Q: The target is an HPr-rel-A system PqqD family protein from Sphingomonadales: MIQKYRAAPKDDLIWHDLDSMTLIFHRPSGITHMLADPVPAIIEVMEDAPLSAAEIASRLTASFDVEAGADSENIVLARMEELLALGLVSRVSG

The starting binder is a nanobody, numbered sequentially: DVQLVESGGGLVQPGGSLRLSCAASESIFRYTSMAWYRQGPGEQRELVAVISFYGRTTYADSVKGRFTISRDNAKNMVYLLMSNLRPEDTAVYYCNRRNKDPWGQGTQVTVSS

This is the structural model for those sequences.
Amino acid sequence: MIQKYRAAPKDDLIWHDLDSMTLIFHRPSGITHMLADPVPAIIEVMEDAPLSAAEIASRLTASFDVEAGADSENIVLARMEELLALGLVSRVSG
Amino acid sequence: DVQLVESGGGLVQPGGSLRLSCAASESIFRYTSMAWYRQGPGEQRELVAVISFYGRTTYADSVKGRFTISRDNAKNMVYLLMSNLRPEDTAVYYCNRRNKDPWGQGTQVTVSS
Repeated sequence: MIQKYRAAPKDDLIWHDLDSMTLIFHRPSGITHMLADPVPAIIEVMEDAPLSAAEIASRLTASFDVEAGADSENIVLARMEELLALGLVSRVSG
Repeated sequence: DVQLVESGGGLVQPGGSLRLSCAASESIFRYTSMAWYRQGPGEQRELVAVISFYGRTTYADSVKGRFTISRDNAKNMVYLLMSNLRPEDTAVYYCNRRNKDPWGQGTQVTVSS
């Protein structure tokens, strides 16, 4: 069983880009999160789909004509713990 | 290594349009938001527009409705389409990965009255 994740619903997030960081307001919790790249990009590529870390990495690399690999998947896995702790992403198959 | 090259600036009449381009190395462009800044004579560099990795855009109030930022991730390009230009838009325009070294030389936009 491959672990899948889902981002908070798109309509629940309000985005505001600052000079060096992105603010995301999560409407249900009332919490504003201040996030650095690549974390906002991970949330963006997930949209409303339940995805594995490999599938997320694939979406991150698709527009650059490079294959997803261990490096990009490791970036996703490392940031997923942060996103889970913040409540911006949840586990699906568990 | 060479990181950012802005182009497309020039002299234009008020009400005119210009399209700026920015070529960035893949290492700058990867997984990040990109932005346009501008700096007028004697002014601090100010944020003009941001485009996220997946295309979400944010604009300074002074340019909202007149400027459009876009990006082409396959080509590592960022664009700024400027419409209905005003004399106060006169500045050197820079693209950047949100206020981080390195910076390009910029491209001059002059809107003459």

A: All structures and outcomes here come from computation rather than measurement.

Q: What's the verdict on the binder substitutions Thr32→Arg + Tyr54→Asn + Arg56→Leu?

A: Unfavourable, with much weaker predicted binding. In the starting binder, Thr32 hydrogen-bonds to target Asp37, and Tyr54 lies against target Glu44 and Val45. Binder Arg56 rests on target Trp15 and forms salt bridges with target Asp17 and Glu44, which leucine cannot do. The variant has no reliable bound structure, so the starting design remains the baseline.

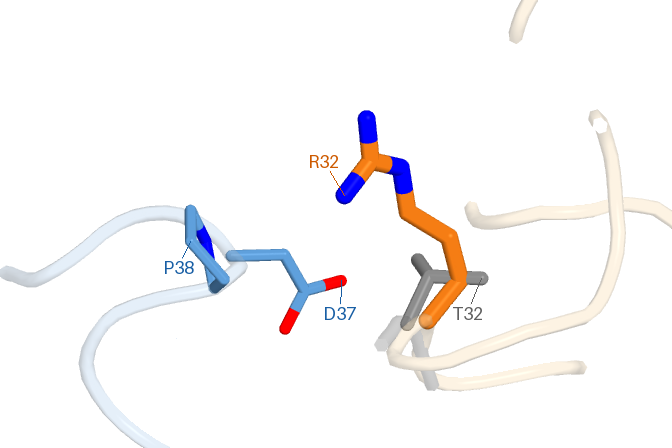
Thr32→Arg overlaid on the baseline pose near target Asp37 and Pro38, with the old side chain gray, the new orange and the target blue. Here and below, any dashes link polar atoms that lie close in one sampled model; the text follows the consensus of the predictions, so the two can differ.

Q: Would you keep or drop Tyr31→Lys + Ser33→Asp + Arg56→Lys + Thr58→Arg?

A: Drop it; predicted binding suffers badly. Binder Tyr31 normally touches target Leu60 and Thr61, while binder Ser33 and Thr58 hydrogen-bond to target Asp37 and Asp17, respectively. The new contacts are uncertain, but lysine removes an aromatic surface, and aspartate would put one negative charge beside another.

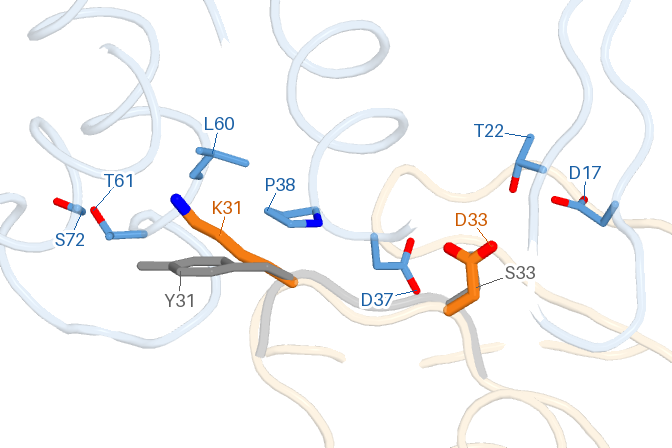
Tyr31→Lys + Ser33→Asp overlaid on the baseline pose, near target Asp37, Leu60 and Thr61.

Q: How would you describe the impact of Tyr31→Trp + Arg98→Ile?

A: Strongly negative, the predictions say. Arg98, in the binder's CDR3, forms salt bridges with target Asp17 and Asp37, and hydrogen-bonds to target Thr22 and the backbone of Leu18 and Met21. Isoleucine's side chain can do none of that. Tryptophan may also crowd target Leu60, though the variant cannot be placed reliably.

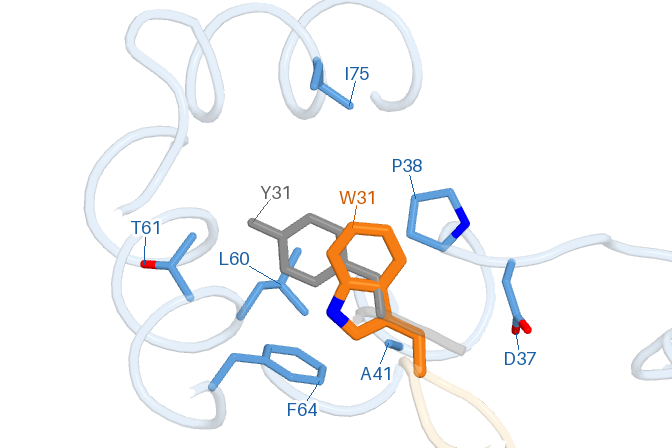
Tyr31→Trp with target Pro38, Leu60, Thr61 and Phe64.

Q: What's the verdict on Phe29→Gly + Tyr31→Arg + Arg98→Asp?

A: Unfavourable: modelled binding is far weaker, with no dependable complex. The binder's CDR1 gives up two rings, Phe29 against target Phe64 and Tyr31 against target Leu60. Reversing the charge at binder position 98 probably also repels the aspartates that arginine pairs with.

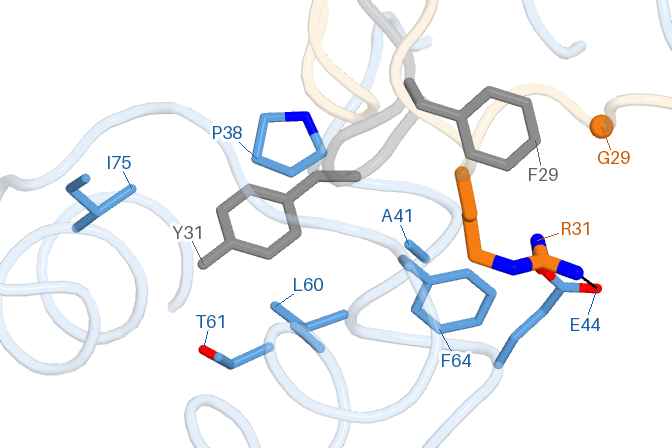
Phe29→Gly + Tyr31→Arg with target Leu60, Thr61 and Phe64.

Q: Would you keep or drop Tyr31→Leu + Arg56→Ile?

A: Drop it; binding is expected to fall sharply. Leucine could in principle suit target Leu60, but isoleucine cannot replace the salt bridges to target Asp17 and Glu44. That loss is a plausible cause, although the new arrangement is unresolved.

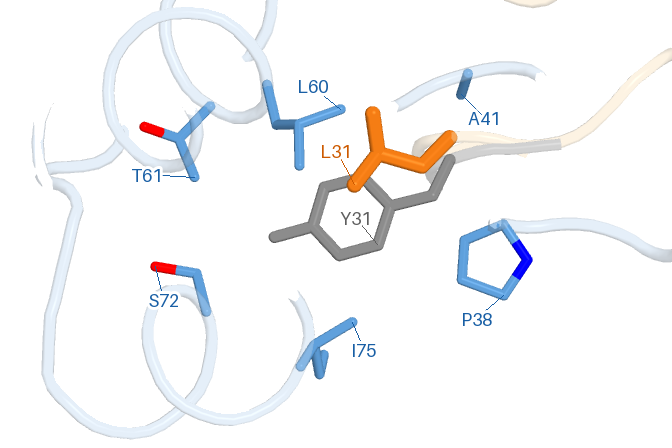
Tyr31→Leu overlaid on the baseline pose, near target Pro38, Leu60 and Thr61.

Q: What impact does Tyr31→Phe + Ser33→Asp + Thr58→Val have?

A: A large negative one on predicted binding. Phenylalanine keeps the ring, but valine lacks the hydroxyl that binder Thr58 offers target Asp17, and aspartate again risks repelling target Asp37. Without a trustworthy structure, these remain inferences.

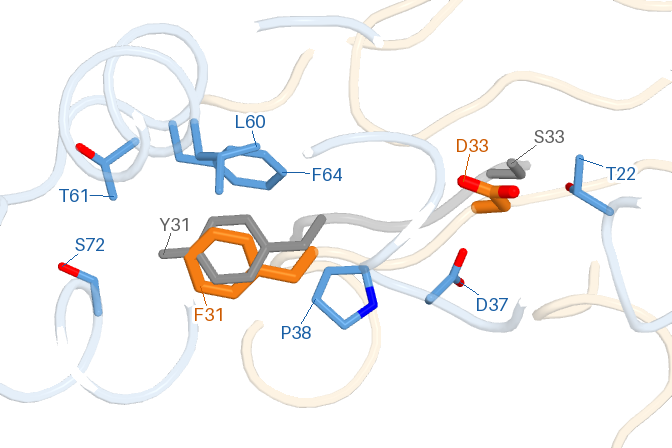
Tyr31→Phe + Ser33→Asp with target Asp37, Leu60 and Thr61.

Q: What's the verdict on Thr32→Lys + Arg98→Leu?

A: Unfavourable, with weaker computed binding. Both original residues contact target Asp37. Lysine might pair with that acid, but leucine cannot sustain arginine's hydrogen bonds along target Leu18 to Thr22. Where the new side chains settle is unclear.

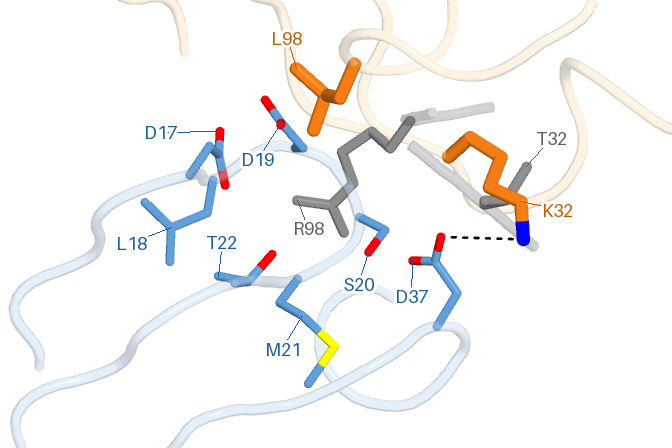
Thr32→Lys + Arg98→Leu with target Asp17 through Thr22 and Asp37.

Q: Would you keep or drop Tyr54→Phe + Arg56→Asn?

A: Drop it; modelled binding suffers greatly, and no convincing complex emerges. The ring facing target Glu44 and Val45 loses only a hydroxyl. Asparagine seems the likelier problem, being neutral and too short to span target Asp17 and Glu44 as arginine does.

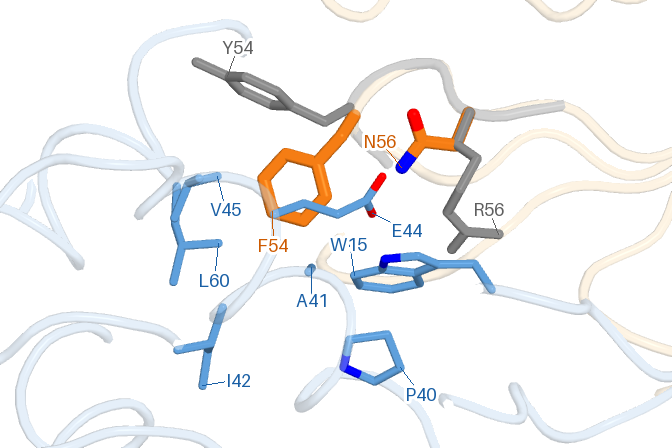
Tyr54→Phe + Arg56→Asn overlaid on the baseline pose, near target Trp15, Glu44 and Val45.

Q: How would you describe the impact of Thr32→Asn + Tyr54→Ala?

A: Positive, according to the prediction, so this becomes the baseline. Binder Asn32 only grazes target Asp37, losing threonine's hydrogen bond, and Ala54 touches target Glu44 but no longer Val45. Elsewhere, binder Glu26 gains contact with target Phe64. The local losses don't explain the improvement, but they suggest that the old bond and ring are dispensable.

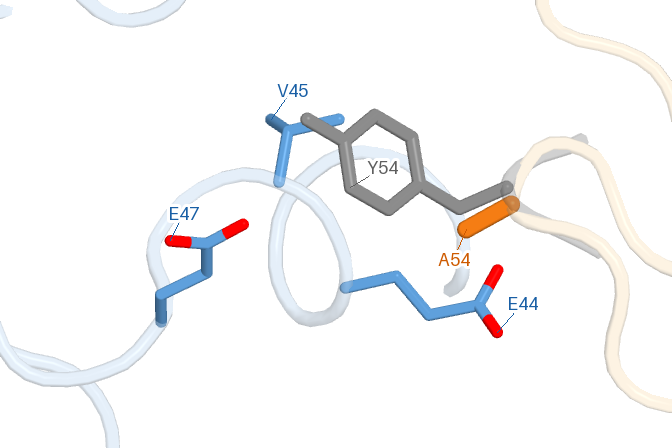
Tyr54→Ala with target Glu44, Val45 and Glu47.

Q: What's the verdict on Tyr31→Arg + Asn32→Ser + Ser33→Ala + Phe53→Trp?

A: Unfavourable, with predicted binding far below the new baseline. Binder Phe53 sits in a hydrophobic patch of target Ala41, Val45, Leu60 and Phe64, while binder Tyr31 covers target Pro38 and Leu60. Tryptophan may be too bulky and arginine too polar there, but this step gives no firm geometry and cannot separate its four substitutions.

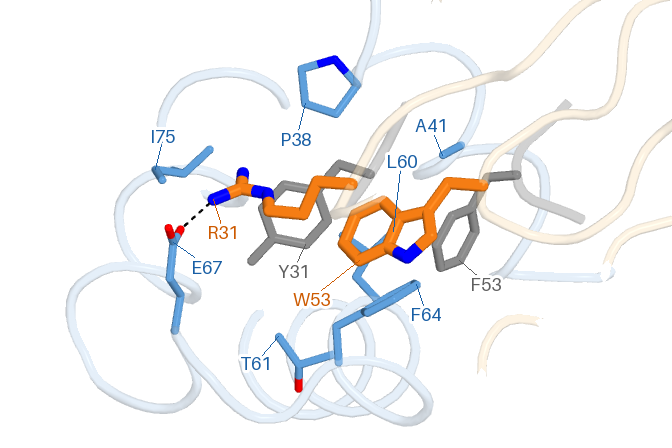
Tyr31→Arg + Phe53→Trp with target Pro38, Ala41, Leu60 and Phe64.

Q: Would you keep or drop Arg30→Ile + Asn32→Ile + Val50→Ile + Arg56→Lys?

A: Drop it; computed binding falls steeply, leaving the new contacts unknown. Binder Arg30 and Asn32 hardly engage the target in the baseline, and Val50 touches target Asp17. Lysine preserves the charge of binder Arg56, but may not replace a broad, flat guanidinium group that serves two acids at once.

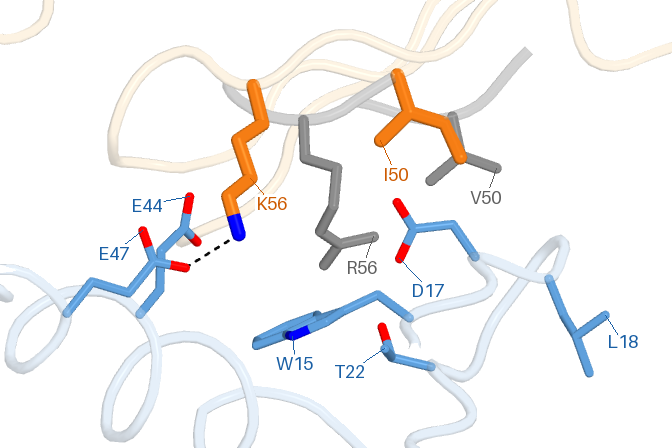
Val50→Ile + Arg56→Lys with target Trp15, Asp17 and Glu44.

Q: What impact does Glu26→Tyr + Phe29→Leu + Val50→Phe have?

A: A positive one on predicted binding, and all three carry forward. Binder Tyr26 and Leu29 keep their predecessors' contact with target Phe64, as Phe50 does with target Asp17. Tyrosine plausibly suits an aromatic neighbour better than glutamate does. Binder Arg30 also gains a salt bridge to target Asp71, and binder Tyr31 now hydrogen-bonds to target Ser72 and touches Ile75. No single substitution can take the credit.

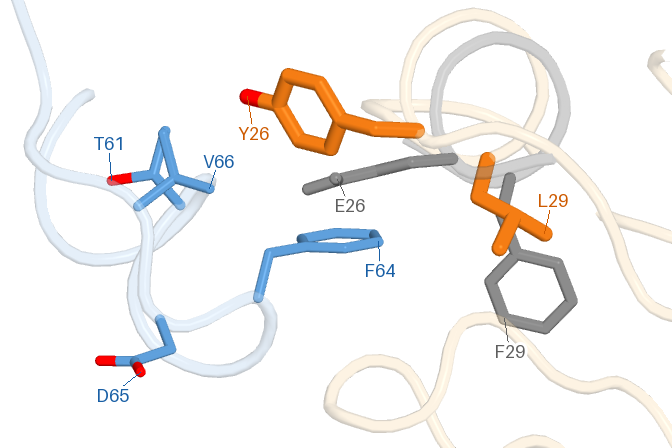
Glu26→Tyr + Phe29→Leu with target Thr61, Phe64 and Val66.

Q: What's the verdict on Asn32→Ile + Phe53→Tyr + Arg56→Lys?

A: Unfavourable: expected binding is much weaker, and the binder's placement is uncertain. Binder Asn32 has little contact to lose. Tyrosine, however, could push a hydroxyl into the hydrophobic patch around target Ala41 and Val45, and lysine may again fall short of arginine's two salt bridges.

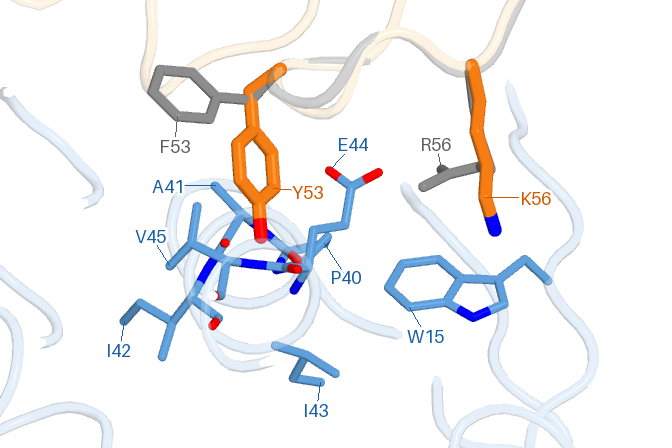
Phe53→Tyr + Arg56→Lys overlaid on the baseline pose, near target Trp15, Ala41, Glu44 and Val45.

Q: Would you keep or drop Leu29→Tyr + Arg30→Tyr + Arg56→His + Arg98→His?

A: Drop it; predicted binding suffers heavily. This step removes three arginines that pair with target acids and enlarges a side chain beside target Phe64. No reliable structure results, but histidine, shorter and mostly neutral, is probably a poor stand-in at binder positions 56 and 98.

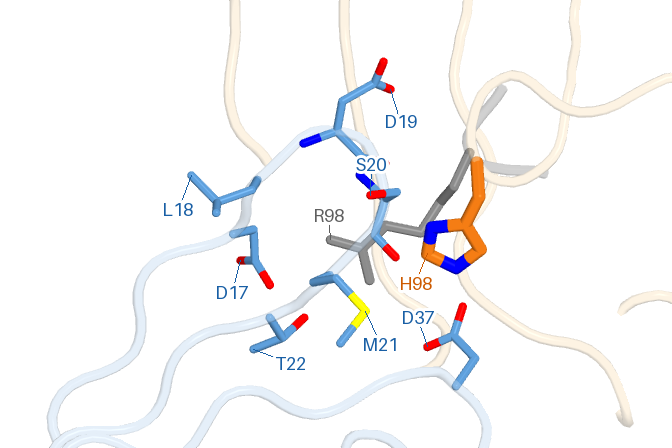
Arg98→His overlaid on the baseline pose, near target Asp17 through Thr22 and Asp37.

Q: How would you describe the impact of Arg30→Ala + Ser33→Thr?

A: Positive in the modelling, making this the baseline. Binder Thr33 keeps the backbone hydrogen bond to target Asp37, and binder Asn32 settles against that same acid. Binder Phe50 adds contact with target Leu18 and Asp19. Meanwhile, Ala30 merely brushes target Phe64, the salt bridge to target Asp71 disappears, and hydrogen bonds to target Ser72 and Asp19 are lost. Closer packing may outweigh those polar losses.

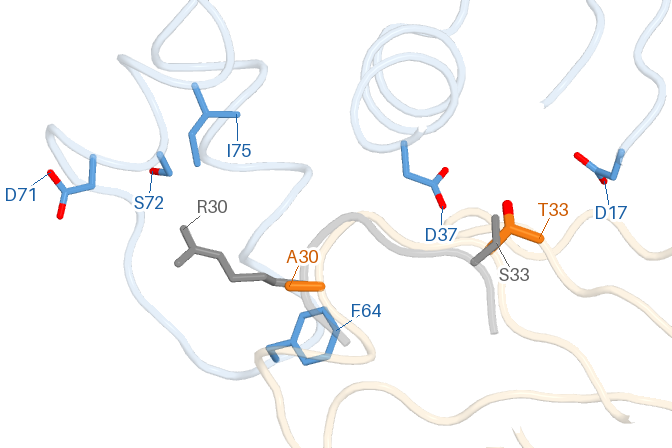
Arg30→Ala + Ser33→Thr with target Asp37, Phe64 and Asp71.

Q: What's the verdict on Ala30→Ile + Thr58→Ser + Asn99→Gly + Lys100→Leu?

A: Favourable: predicted binding improves, and all four join the baseline. Binder Ile30 presses against target Phe64, while Ser58, like the threonine it replaces, scarcely reaches target Asp17. In CDR3, Gly99 gives up contact with target Asp19, Leu100 skims target Ser20, and Arg98 gains a backbone-to-backbone hydrogen bond with that serine.

Binder Phe50 loses contact with target Asp19, and Ala54 loses a backbone hydrogen bond to target Glu44. Added hydrophobic contact and glycine's flexibility may compensate, though neither is isolated.

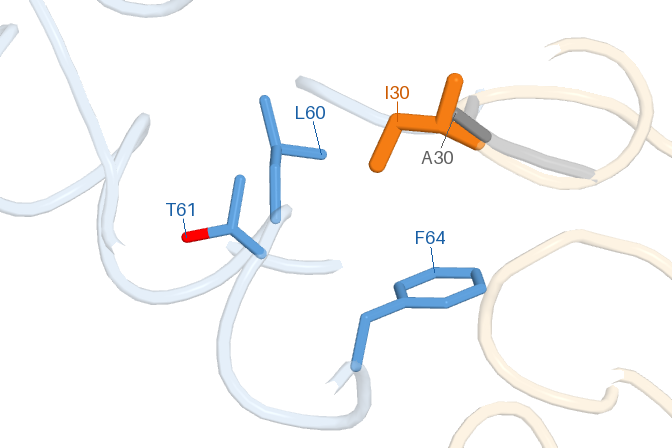
Ala30→Ile with target Leu60, Thr61 and Phe64.

Q: Would you keep or drop Ile30→Ala + Thr33→Leu + Phe50→Gly?

A: Drop it; modelled binding is far weaker, with no clear bound arrangement. Alanine shortens the side chain touching target Phe64, and glycine removes the ring lying on target Asp17 and Leu18. Leucine may also be too large where threonine makes its backbone hydrogen bond to target Asp37.

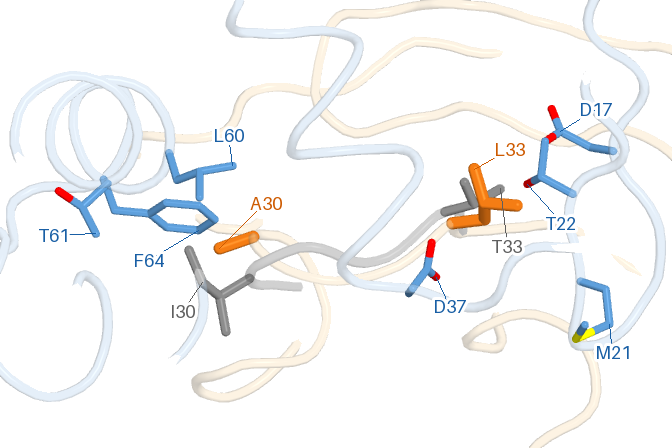
Ile30→Ala + Thr33→Leu overlaid on the baseline pose, near target Asp17, Asp37 and Phe64.

Q: Which design comes out best overall?

A: The one from the Ala30→Ile step, predicted to bind far better than the start and with a confidently modelled interface. It carries Glu26→Tyr + Phe29→Leu + Arg30→Ile + Thr32→Asn + Ser33→Thr + Val50→Phe + Tyr54→Ala + Thr58→Ser + Asn99→Gly + Lys100→Leu.

Its sequence is: DVQLVESGGGLVQPGGSLRLSCAASYSILIYNTMAWYRQGPGEQRELVAFISFAGRTSYADSVKGRFTISRDNAKNMVYLLMSNLRPEDTAVYYCNRRGLDPWGQGTQVTVSS

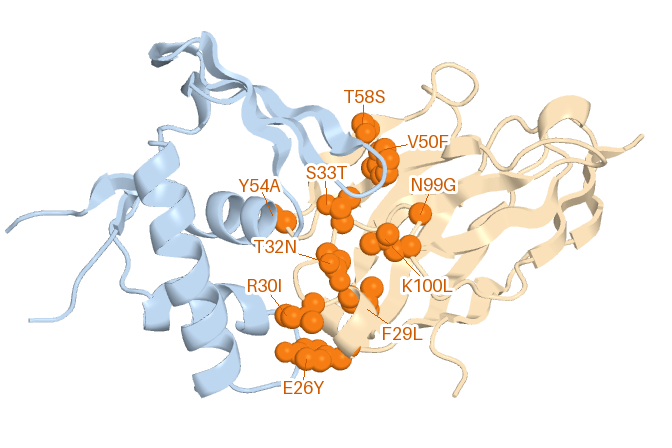
The whole final complex, with the target pale blue, the binder pale orange and side chains that differ from the start as orange spheres.

Q: So what does this target want from a binder?

A: The predictions favour arginine at binder positions 56 and 98, facing target Asp17, Asp37 and Glu44. Every variant replacing either fares worse, even with lysine at 56, though always alongside other substitutions.

They also favour hydrophobic cover: binder Tyr26, Leu29 and Ile30 around target Phe64, binder Tyr31 and Phe53 around target Leu60, and binder Phe50 on target Asp17 and Leu18. Small residues suit binder positions 33 and 54. Binder Tyr37, Ser52, Asn73 and Ala74 supply hydrogen bonds but are never varied.

The changes to avoid, judging from these combined steps, are acids at binder positions 33 or 98, replacing Tyr31, enlarging Phe53, and stripping away hydrophobic contact at 29, 30 or 50.